A helical minibinder against integration host factor subunit beta

The binder covers a mostly helical surface on the beta subunit of integration host factor, a bacterial DNA-bending protein. This surface is nonpolar in the middle, has a glutamate toward each end, and is bordered by loops and strands.

Target sequence: MTKADIIDVIATATGLTKVETEAVVDGFISTVINALKEGKSIEIRGFGSFKVKKRKGRVARNPRTGDRVLVDEHFVPYFKVSKELKNSVNANLSAAMPSAPPPLDQLKTEELGGEKGAAQDNQRKLDSTE

The starting binder, of 73 residues: HESLMSIRIRALEKASARGNVMLAEIIIYVIVNEAKYREPATRDHKRRLLRVLEQMPGLDPKVRQLGIRLINQ

Predicted complex (target, then binder):
Amino acid sequence: MTKADIIDVIATATGLTKVETEAVVDGFISTVINALKEGKSIEIRGFGSFKVKKRKGRVARNPRTGDRVLVDEHFVPYFKVSKELKNSVNANLSAAMPSAPPPLDQLKTEELGGEKGAAQDNQRKLDSTE
Amino acid sequence: HESLMSIRIRALEKASARGNVMLAEIIIYVIVNEAKYREPATRDHKRRLLRVLEQMPGLDPKVRQLGIRLINQ
């Protein structure tokens, strides 16, 4: 799935034009980039956070030669997934696994883990259909 | 000729009209960041943003506050 595909999906789902959708998508990407370049974070509730962490400098060994190598401190942008997103992904993929245990008439309590709702909020405590 | 800020404000108004809170929040982040780094919001942009903030009670308080701070600049 490409950026152009994402723009098409969003425009269709929202009723925005492609021009409007592209302006928003590009603006979001630029917003994340600018925040990270300043060492700031962006939190999106129910999704995750874009963050920067600092890696300390160290002296290491080249495993091929044994030579000492200086690895300078640097910054690493990363995405910290929310618990909601992690749980949602695992609930869906675990339910689809073909190597699931024998059907002991479906461990009833575990069937309650398939959750959804309007947006990815934590209010999906009850197992409900969309 | 329409500026990117004007396009984004129009997109925000459409998201508001459809009750699409998540899309509205993303667009507000975009508008606030662009006003800071690239294109200042005009008085008209701020007026339209305020109207959206008043119409959408479900916005994350942090996002609402960012919008209010832009309006008051």
């Amino acid at each position: 799935m490409t950026k152009a595909d994402i723009i098409d999906v969003i425009a269709t789902a929202t009723g925005l034009t492609k021009v409007e959708t592209e302006a928003v998508v590009d603006g979001f990407i630029s917003t994340v980039i600018n925040a990270l370049k300043e060492g700031k974070s962006i939190e999106i509730r129910g999704f995750g956070s874009f963050k920067v962490k600092k890696r300390k400098g160290r002296v290491a060994r080249n495993p091929r030669t044994g030579d000492r190598v200086l690895v300078d401190e640097h910054f690493v942008p990363y995405f910290k997934v929310s618990k909601e997103l992690k749980n949602s992904v695992n609930a869906n993929l675990s339910a689809a696994m073909p190597s699931a245990p024998p059907p002991l008439d479906q461990l009833k309590t575990e069937e309650l883990g398939g959750e959804k709702g309007a947006a990815q909020d934590n209010q999906r405590k009850l197992d409900s259909t969309e | 000729h329409e500026s990117l800020m004007s396009i984004r404000i129009r997109a925000l108004e459409k998201a508001s009209a459809r009750g699409n809170v998540m899309l509205a929040e993303i667009i507000i982040y975009v508008i606030v960041n662009e006003a800071k780094y690239r294109e200042p919001a005009t008085r008209d942009h701020k007026r339209r943003l305020l109207r959206v903030l008043e119409q959408m009670p479900g916005l994350d308080p942090k996002v609402r506050q960012l919008g209010i701070r832009l309006i008051n600049q």

All structures and binding effects here are model predictions, and experiments might show otherwise.

At the start, binder helix 1 lies across target L16, V19, E20 and A23, while helix 2 runs past target V24, G27 and F28 to target N34 and E38. Each candidate is made from the incumbent, the best design so far, and compared with it. Target residues are always labelled as such; all others are the binder's.

1. Predicted binding, given I7→Y in helix 1, drops. Tyrosine rests against target V19 and E20 just as isoleucine does, and E34 gains a contact with target G27. These contacts do not explain the loss, though the large ring may fit the spot less well. I7 stays.

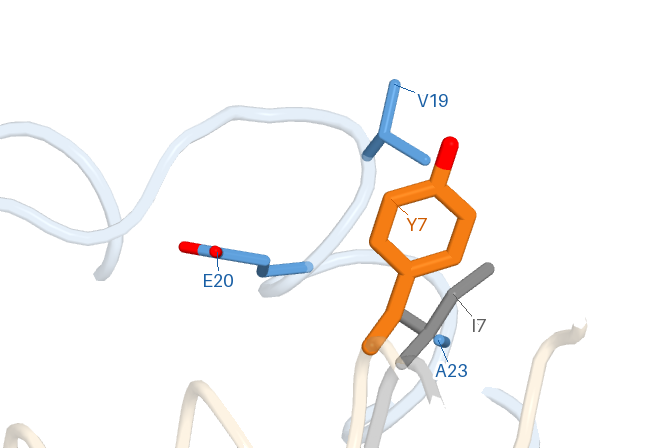
I7→Y beside target V19, E20 and A23, with the old side chain gray, the new one orange and target residues blue. Dashes in these pictures mark polar contacts in a single prediction; the text goes by what most predictions agree on, which may be fewer bonds.

2. The V30→H variant is predicted to bind the target far worse. V30, in helix 2, sits against target G27 and F28, where the glycine allows a close approach. With histidine the binder has no reliable placement, which suggests that a larger, polar ring cannot be accommodated there.

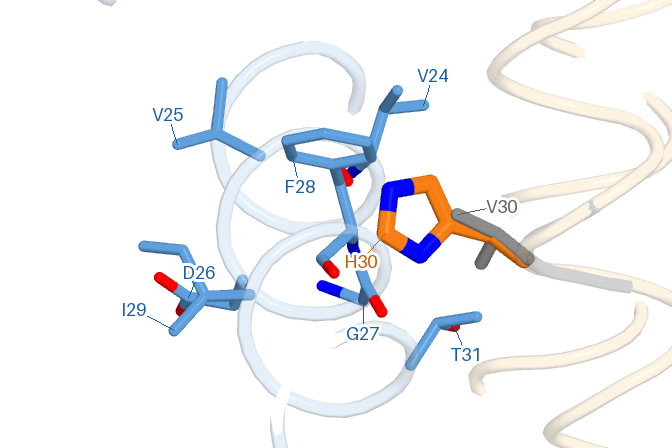
V30→H, overlaid on the incumbent's pose, with target V24, G27, F28 and T31.

3. Expected consequence of K14→R with L23→S: greatly weakened binding. In the incumbent, K14 of helix 1 lies along target L16 and forms a salt bridge with target E20, while L23 of helix 2 touches target T14. The candidate's position is uncertain. Arginine keeps the charge whereas serine gives up nonpolar surface, but either swap could be responsible.

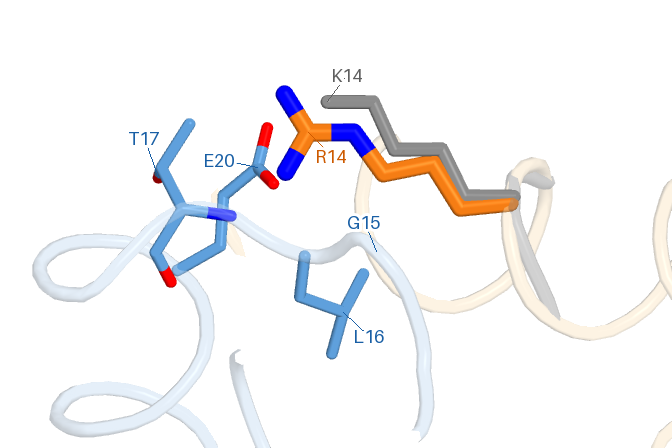
K14→R, overlaid on the incumbent's pose, with target L16, T17 and E20.

4. With I7→V and A11→V, both in helix 1, modelled binding drops. The shorter V7 keeps target E20 but loses target V19, while V11 extends beyond target L16 to target E20 and V24. Elsewhere, E25 pairs with target R45 and Y29 meets target I42, but L23 leaves target T14. Added contacts need not mean a better fit, and the starting design remains the incumbent.

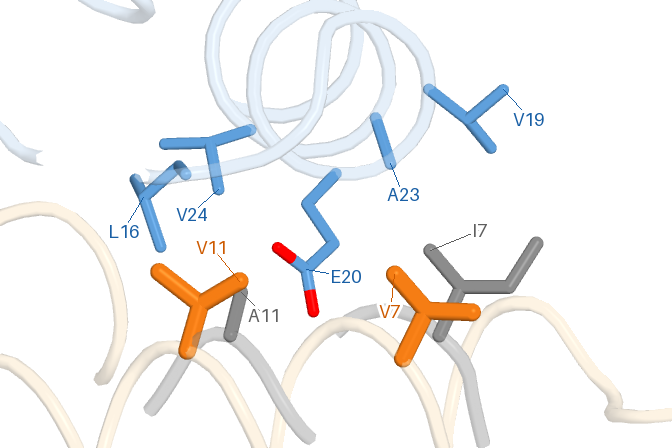
I7→V and A11→V among target L16, V19, E20, A23 and V24.

5. The variant carrying G58→A and I71→V is predicted to bind better. G58, in a loop, only grazes target R45, whereas A58 hydrogen-bonds to it through the backbone. Y29 also gains contact with target I42. Position 71, in helix 4, has no lasting target contact with either side chain. Alanine may steady the loop, though the effects are not separated. Both swaps are carried forward.

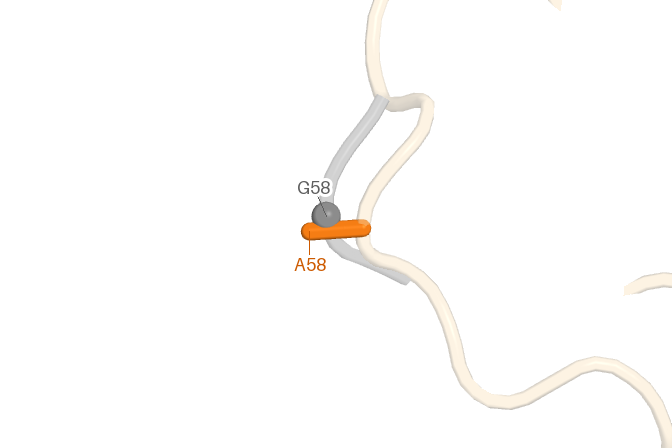
G58→A, with no target residue near enough to be drawn.

6. Computed consequence of I27→F with N33→H, both in helix 2: much weaker binding. F27 adds target L16 to the existing contact with target V24. H33 keeps the contact with target T31 and the hydrogen bond to target N34, against which it now also packs. R8 gains target V24, but L23 loses target T14 and D60 loses its salt bridge to target R45. The extra bulk may shift the binder unfavorably.

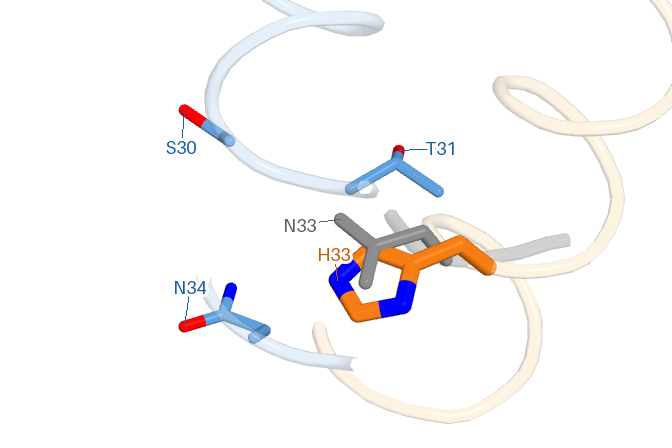
N33→H beside target S30, T31 and N34.

7. Predicted binding, given R8→H and E25→Q, stays about level. In helix 1, H8 still touches target A23 but lacks arginine's hydrogen bond to that residue's backbone. In helix 2, Q25 gives up the salt bridge to target R45. Neither polar link appears essential, unless the swaps offset each other. The incumbent is retained.

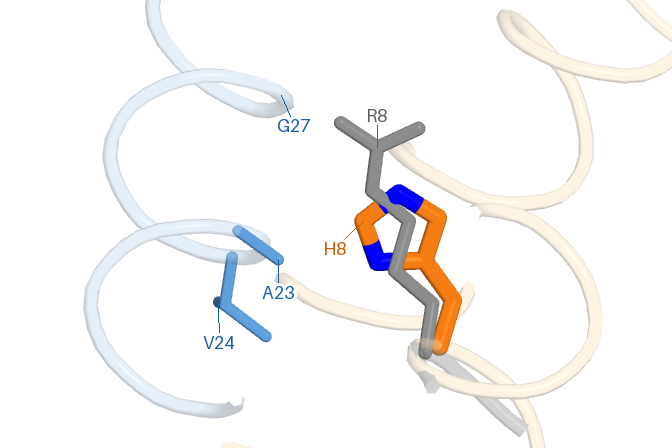
R8→H beside target A23, V24 and G27.

8. The variant with M22→V and I27→M is expected to bind far worse. These helix 2 positions ordinarily meet target I44 and V24, respectively, but the candidate cannot be placed with confidence. Both swaps keep nonpolar character, so length and branching probably matter at one position or both.

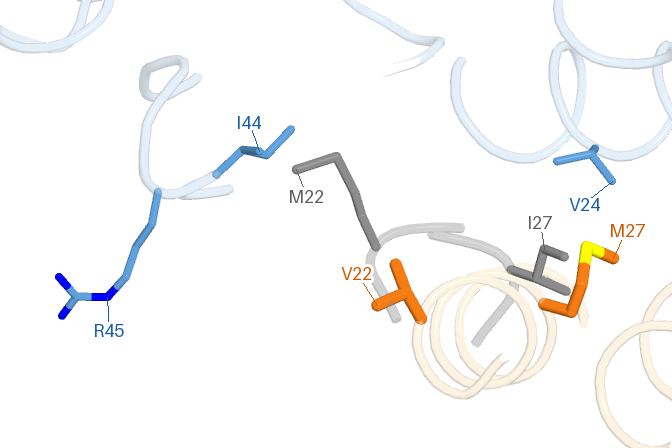
M22→V and I27→M with target V24, I44 and R45.

9. Predicted consequence of I9→M with E25→V: strengthened binding. Position 9, in helix 1, makes no consistent target contact before or after. V25 loses the salt bridge to target R45 and finds no other partner, while L23 gains target L16. The benefit may be indirect, arising from how the helices settle, and cannot be assigned to either swap. Both enter the incumbent.

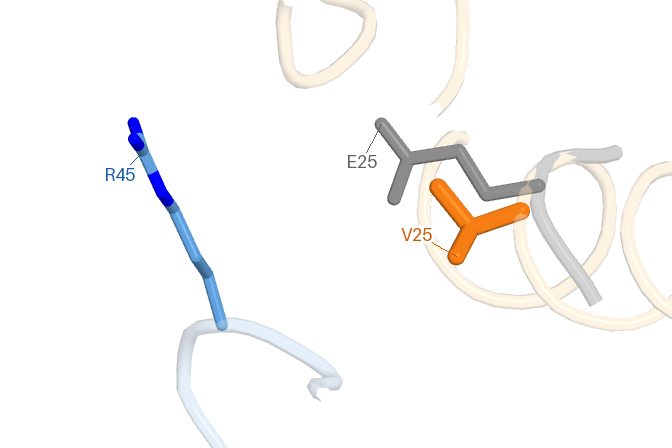
E25→V with target R45.

10. Given R8→K and Y29→R, computed binding drops steeply. In the incumbent, R8 hydrogen-bonds to the backbone of target A23, and Y29 of helix 2 lies on target I42 while bonding to the backbone of target E43. No dependable arrangement emerges for the candidate. Replacing the ring with a flexible cation could loosen the hold on this strand, but this pair alone cannot establish that.

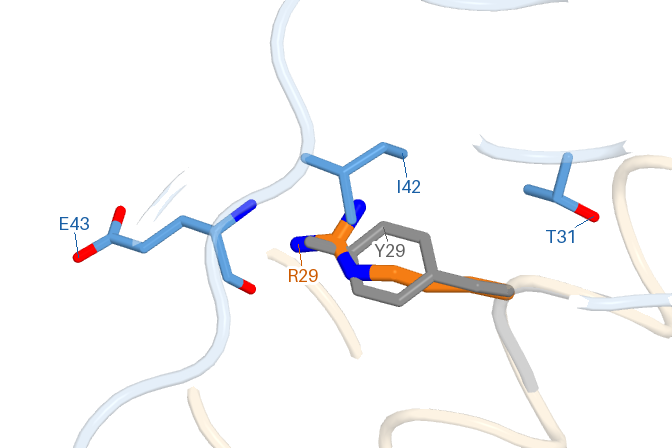
Y29→R, overlaid on the incumbent's pose, with target T31, I42 and E43.

11. The I26→V variant is modelled as binding worse. I26, in helix 2, presses against target F28. Valine, one carbon shorter, loses that contact and merely brushes target V24. The position seems to need enough length to reach the aromatic ring, and I26 stays.

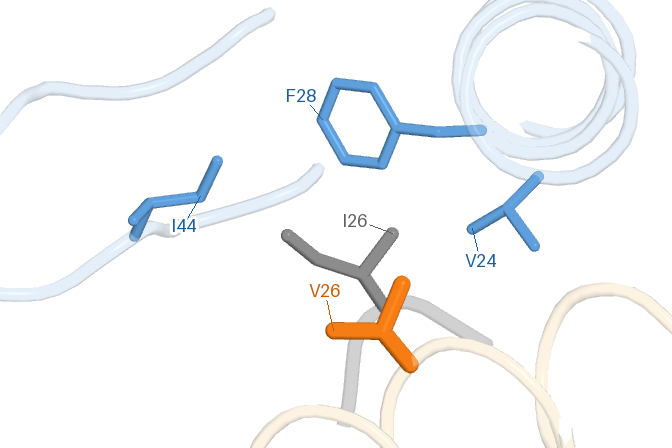
I26→V with target V24, F28 and I44.

12. Expected consequence of L4→S with I27→K: greatly weakened binding. L4, early in helix 1, hardly reaches target A23, whereas I27 rests on target V24. The candidate has no well-defined position on the target. Burying a charge against that valine is a plausible cause, although the serine may contribute.

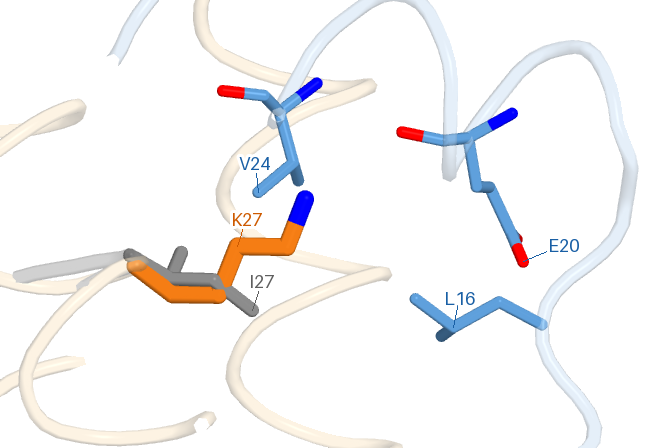
I27→K, overlaid on the incumbent's pose, with target L16, E20 and V24.

13. Predicted binding, given L4→Y alone, falls sharply. Both side chains only skim target A23, and the differences lie farther off. L23 loses target L16, N33 loses a hydrogen bond to target T31, and D60 no longer sits near the like charge of target E43. A residue at the margin can apparently alter how the whole binder sits.

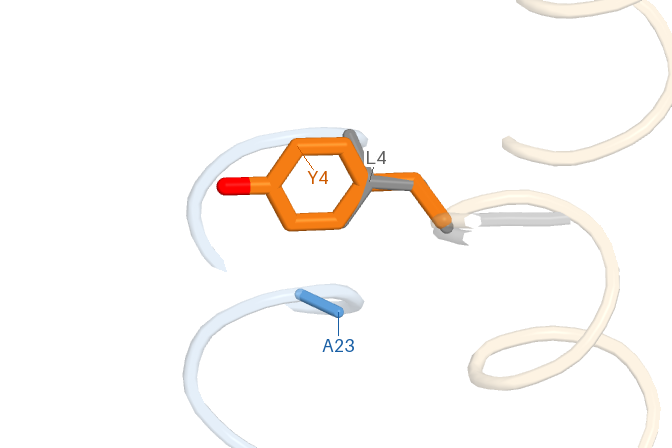
L4→Y beside target A23.

14. The variant combining A11→L and Y29→I is predicted to bind far worse. The small A11 fits against target L16, and Y29 engages target I42 and the backbone of target E43. With the swaps, the binding geometry is unresolved. Leucine may crowd helix 1, and isoleucine has neither tyrosine's reach nor its hydroxyl, so either could do harm.

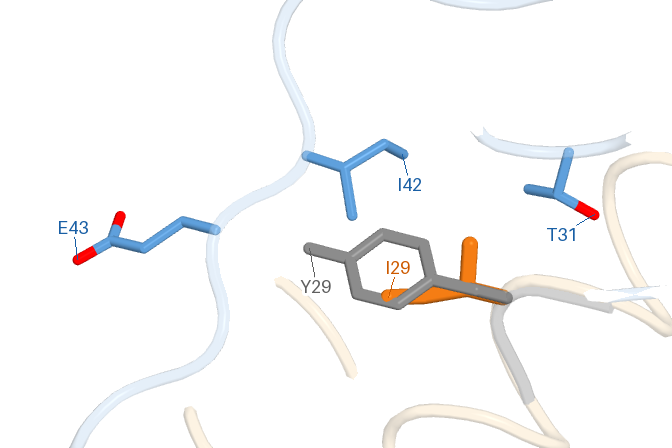
Y29→I, overlaid on the incumbent's pose, with target T31, I42 and E43.

15. Modelled consequence of L4→P with A58→G: much weaker binding. L4 has only a glancing contact with target A23, and A58 has no persistent partner in this incumbent, yet the candidate lacks a reliable placement. The cause may lie in the backbone, since proline can disrupt a helix and glycine loosens a loop.

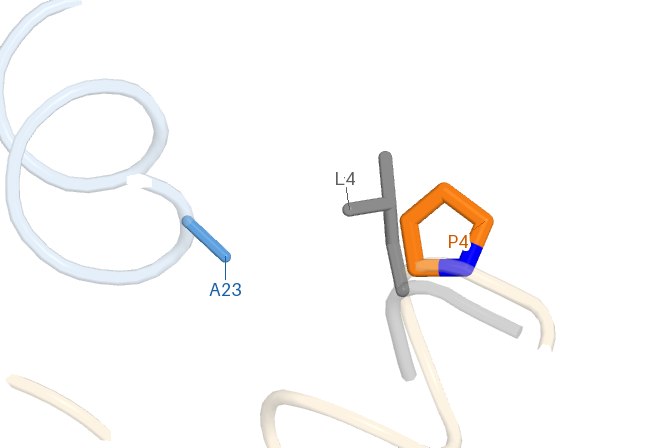
L4→P beside target A23.

16. With R10→Y and K36→D, expected binding drops a long way. R10 of helix 1 forms a salt bridge with target E20, and K36 of helix 2 forms one with target E38, despite lying near target K40. The candidate's contacts cannot be assigned with confidence. Both positive charges are gone and aspartate could repel target E38, so poorer charge matching is a likely explanation.

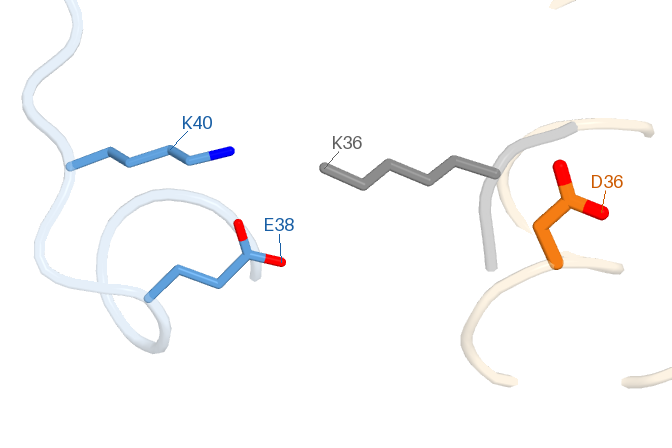
K36→D with target E38 and K40.

17. The variant bearing Y37→H and H45→N is computed to bind far worse. H37, in helix 2, preserves tyrosine's contact with target N34 and its hydrogen bond to target E38. Position 45, in helix 3, has no stable target contact in either form. The contacts leave this large loss unexplained, and the incumbent stands.

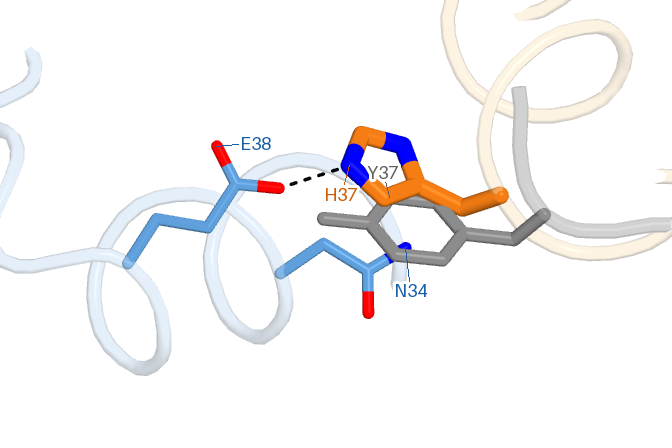
Y37→H beside target N34 and E38.

18. Predicted consequence of R8→K alone: strengthened binding. Lysine stays against target A23 but gives up the hydrogen bond to its backbone, so the contacts offer no clear reason for the gain. The same swap was made on the same incumbent in candidate 10, whose loss now points to Y29→R, alone or in combination. K8 is carried forward.

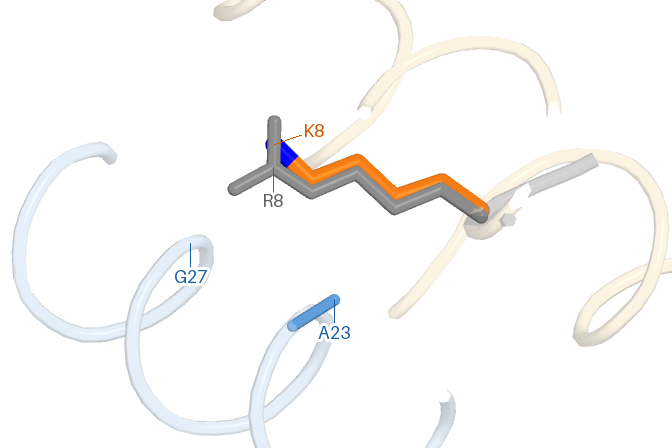
R8→K beside target A23 and G27.

19. Modelled binding, given K36→Y and D60→Q, drops. Y36 keeps only a faint contact with target E38 in place of a salt bridge. In the loop, Q60 escapes the like charge of target E43 but forfeits the salt bridge to target R45. R18, M22 and I26 also lose their packing against target T14, I44 and F28, respectively, suggesting that one or both charge pairs help seat the wider interface.

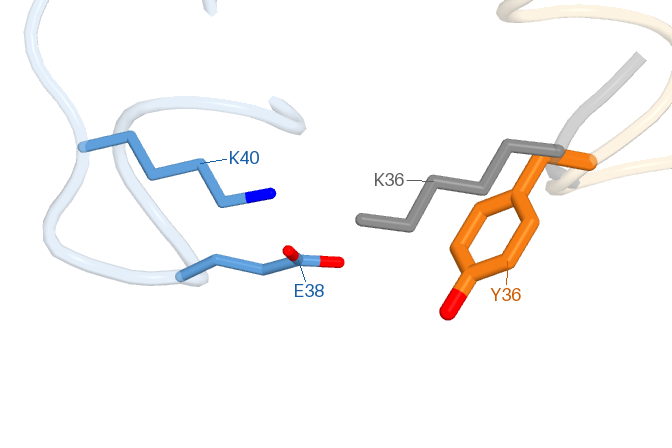
K36→Y with target E38 and K40.

The best design overall is candidate 18, which carries R8→K, I9→M, E25→V, G58→A and I71→V. It is predicted to bind far better than the start, and its interface is modelled with confidence.

Final sequence: HESLMSIKMRALEKASARGNVMLAVIIIYVIVNEAKYREPATRDHKRRLLRVLEQMPALDPKVRQLGIRLVNQ

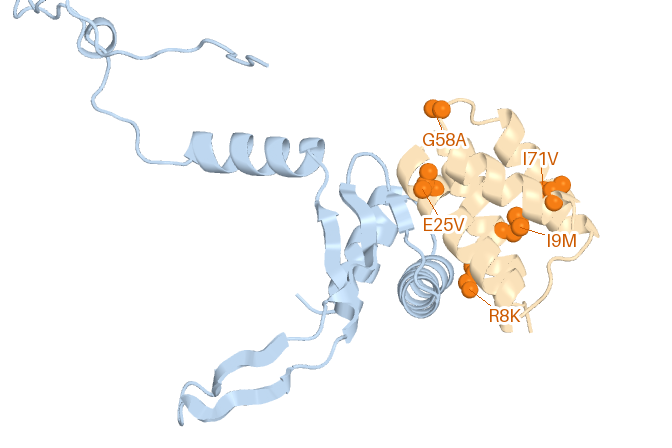
The final complex, with the target pale blue, the binder pale orange and the side chains that differ from the start as orange spheres.

Against this target, the predictions favor a closely fitted nonpolar center on helix 2: I26 long enough to reach target F28, I27 on target V24, and a compact V30 over target G27. M22 and L23 extend this face to target I44 and T14. Y29 supplies both a ring and a hydrogen bond at the strand holding target I42 and E43. On helix 1, I7 and a small A11 cover target V19 and L16, and lysine is preferred to arginine at position 8.

Around that center, the favored design places positive R10 and K14 at target E20, positive K36 at target E38, and negative D60 at target R45. R18 hydrogen-bonds to target T14, N33 to target T31 and N34, and Y37 to target E38. The salt bridge from position 25 appears dispensable.

The single swaps argue against tyrosine at positions 4 and 7, histidine at 30, and shortening I26. Less certainly, because these swaps come in pairs, the predictions disfavor bulk or charge at 27, enlarging A11, replacing Y29 or Y37, and removing the positive charges that face the target's glutamates.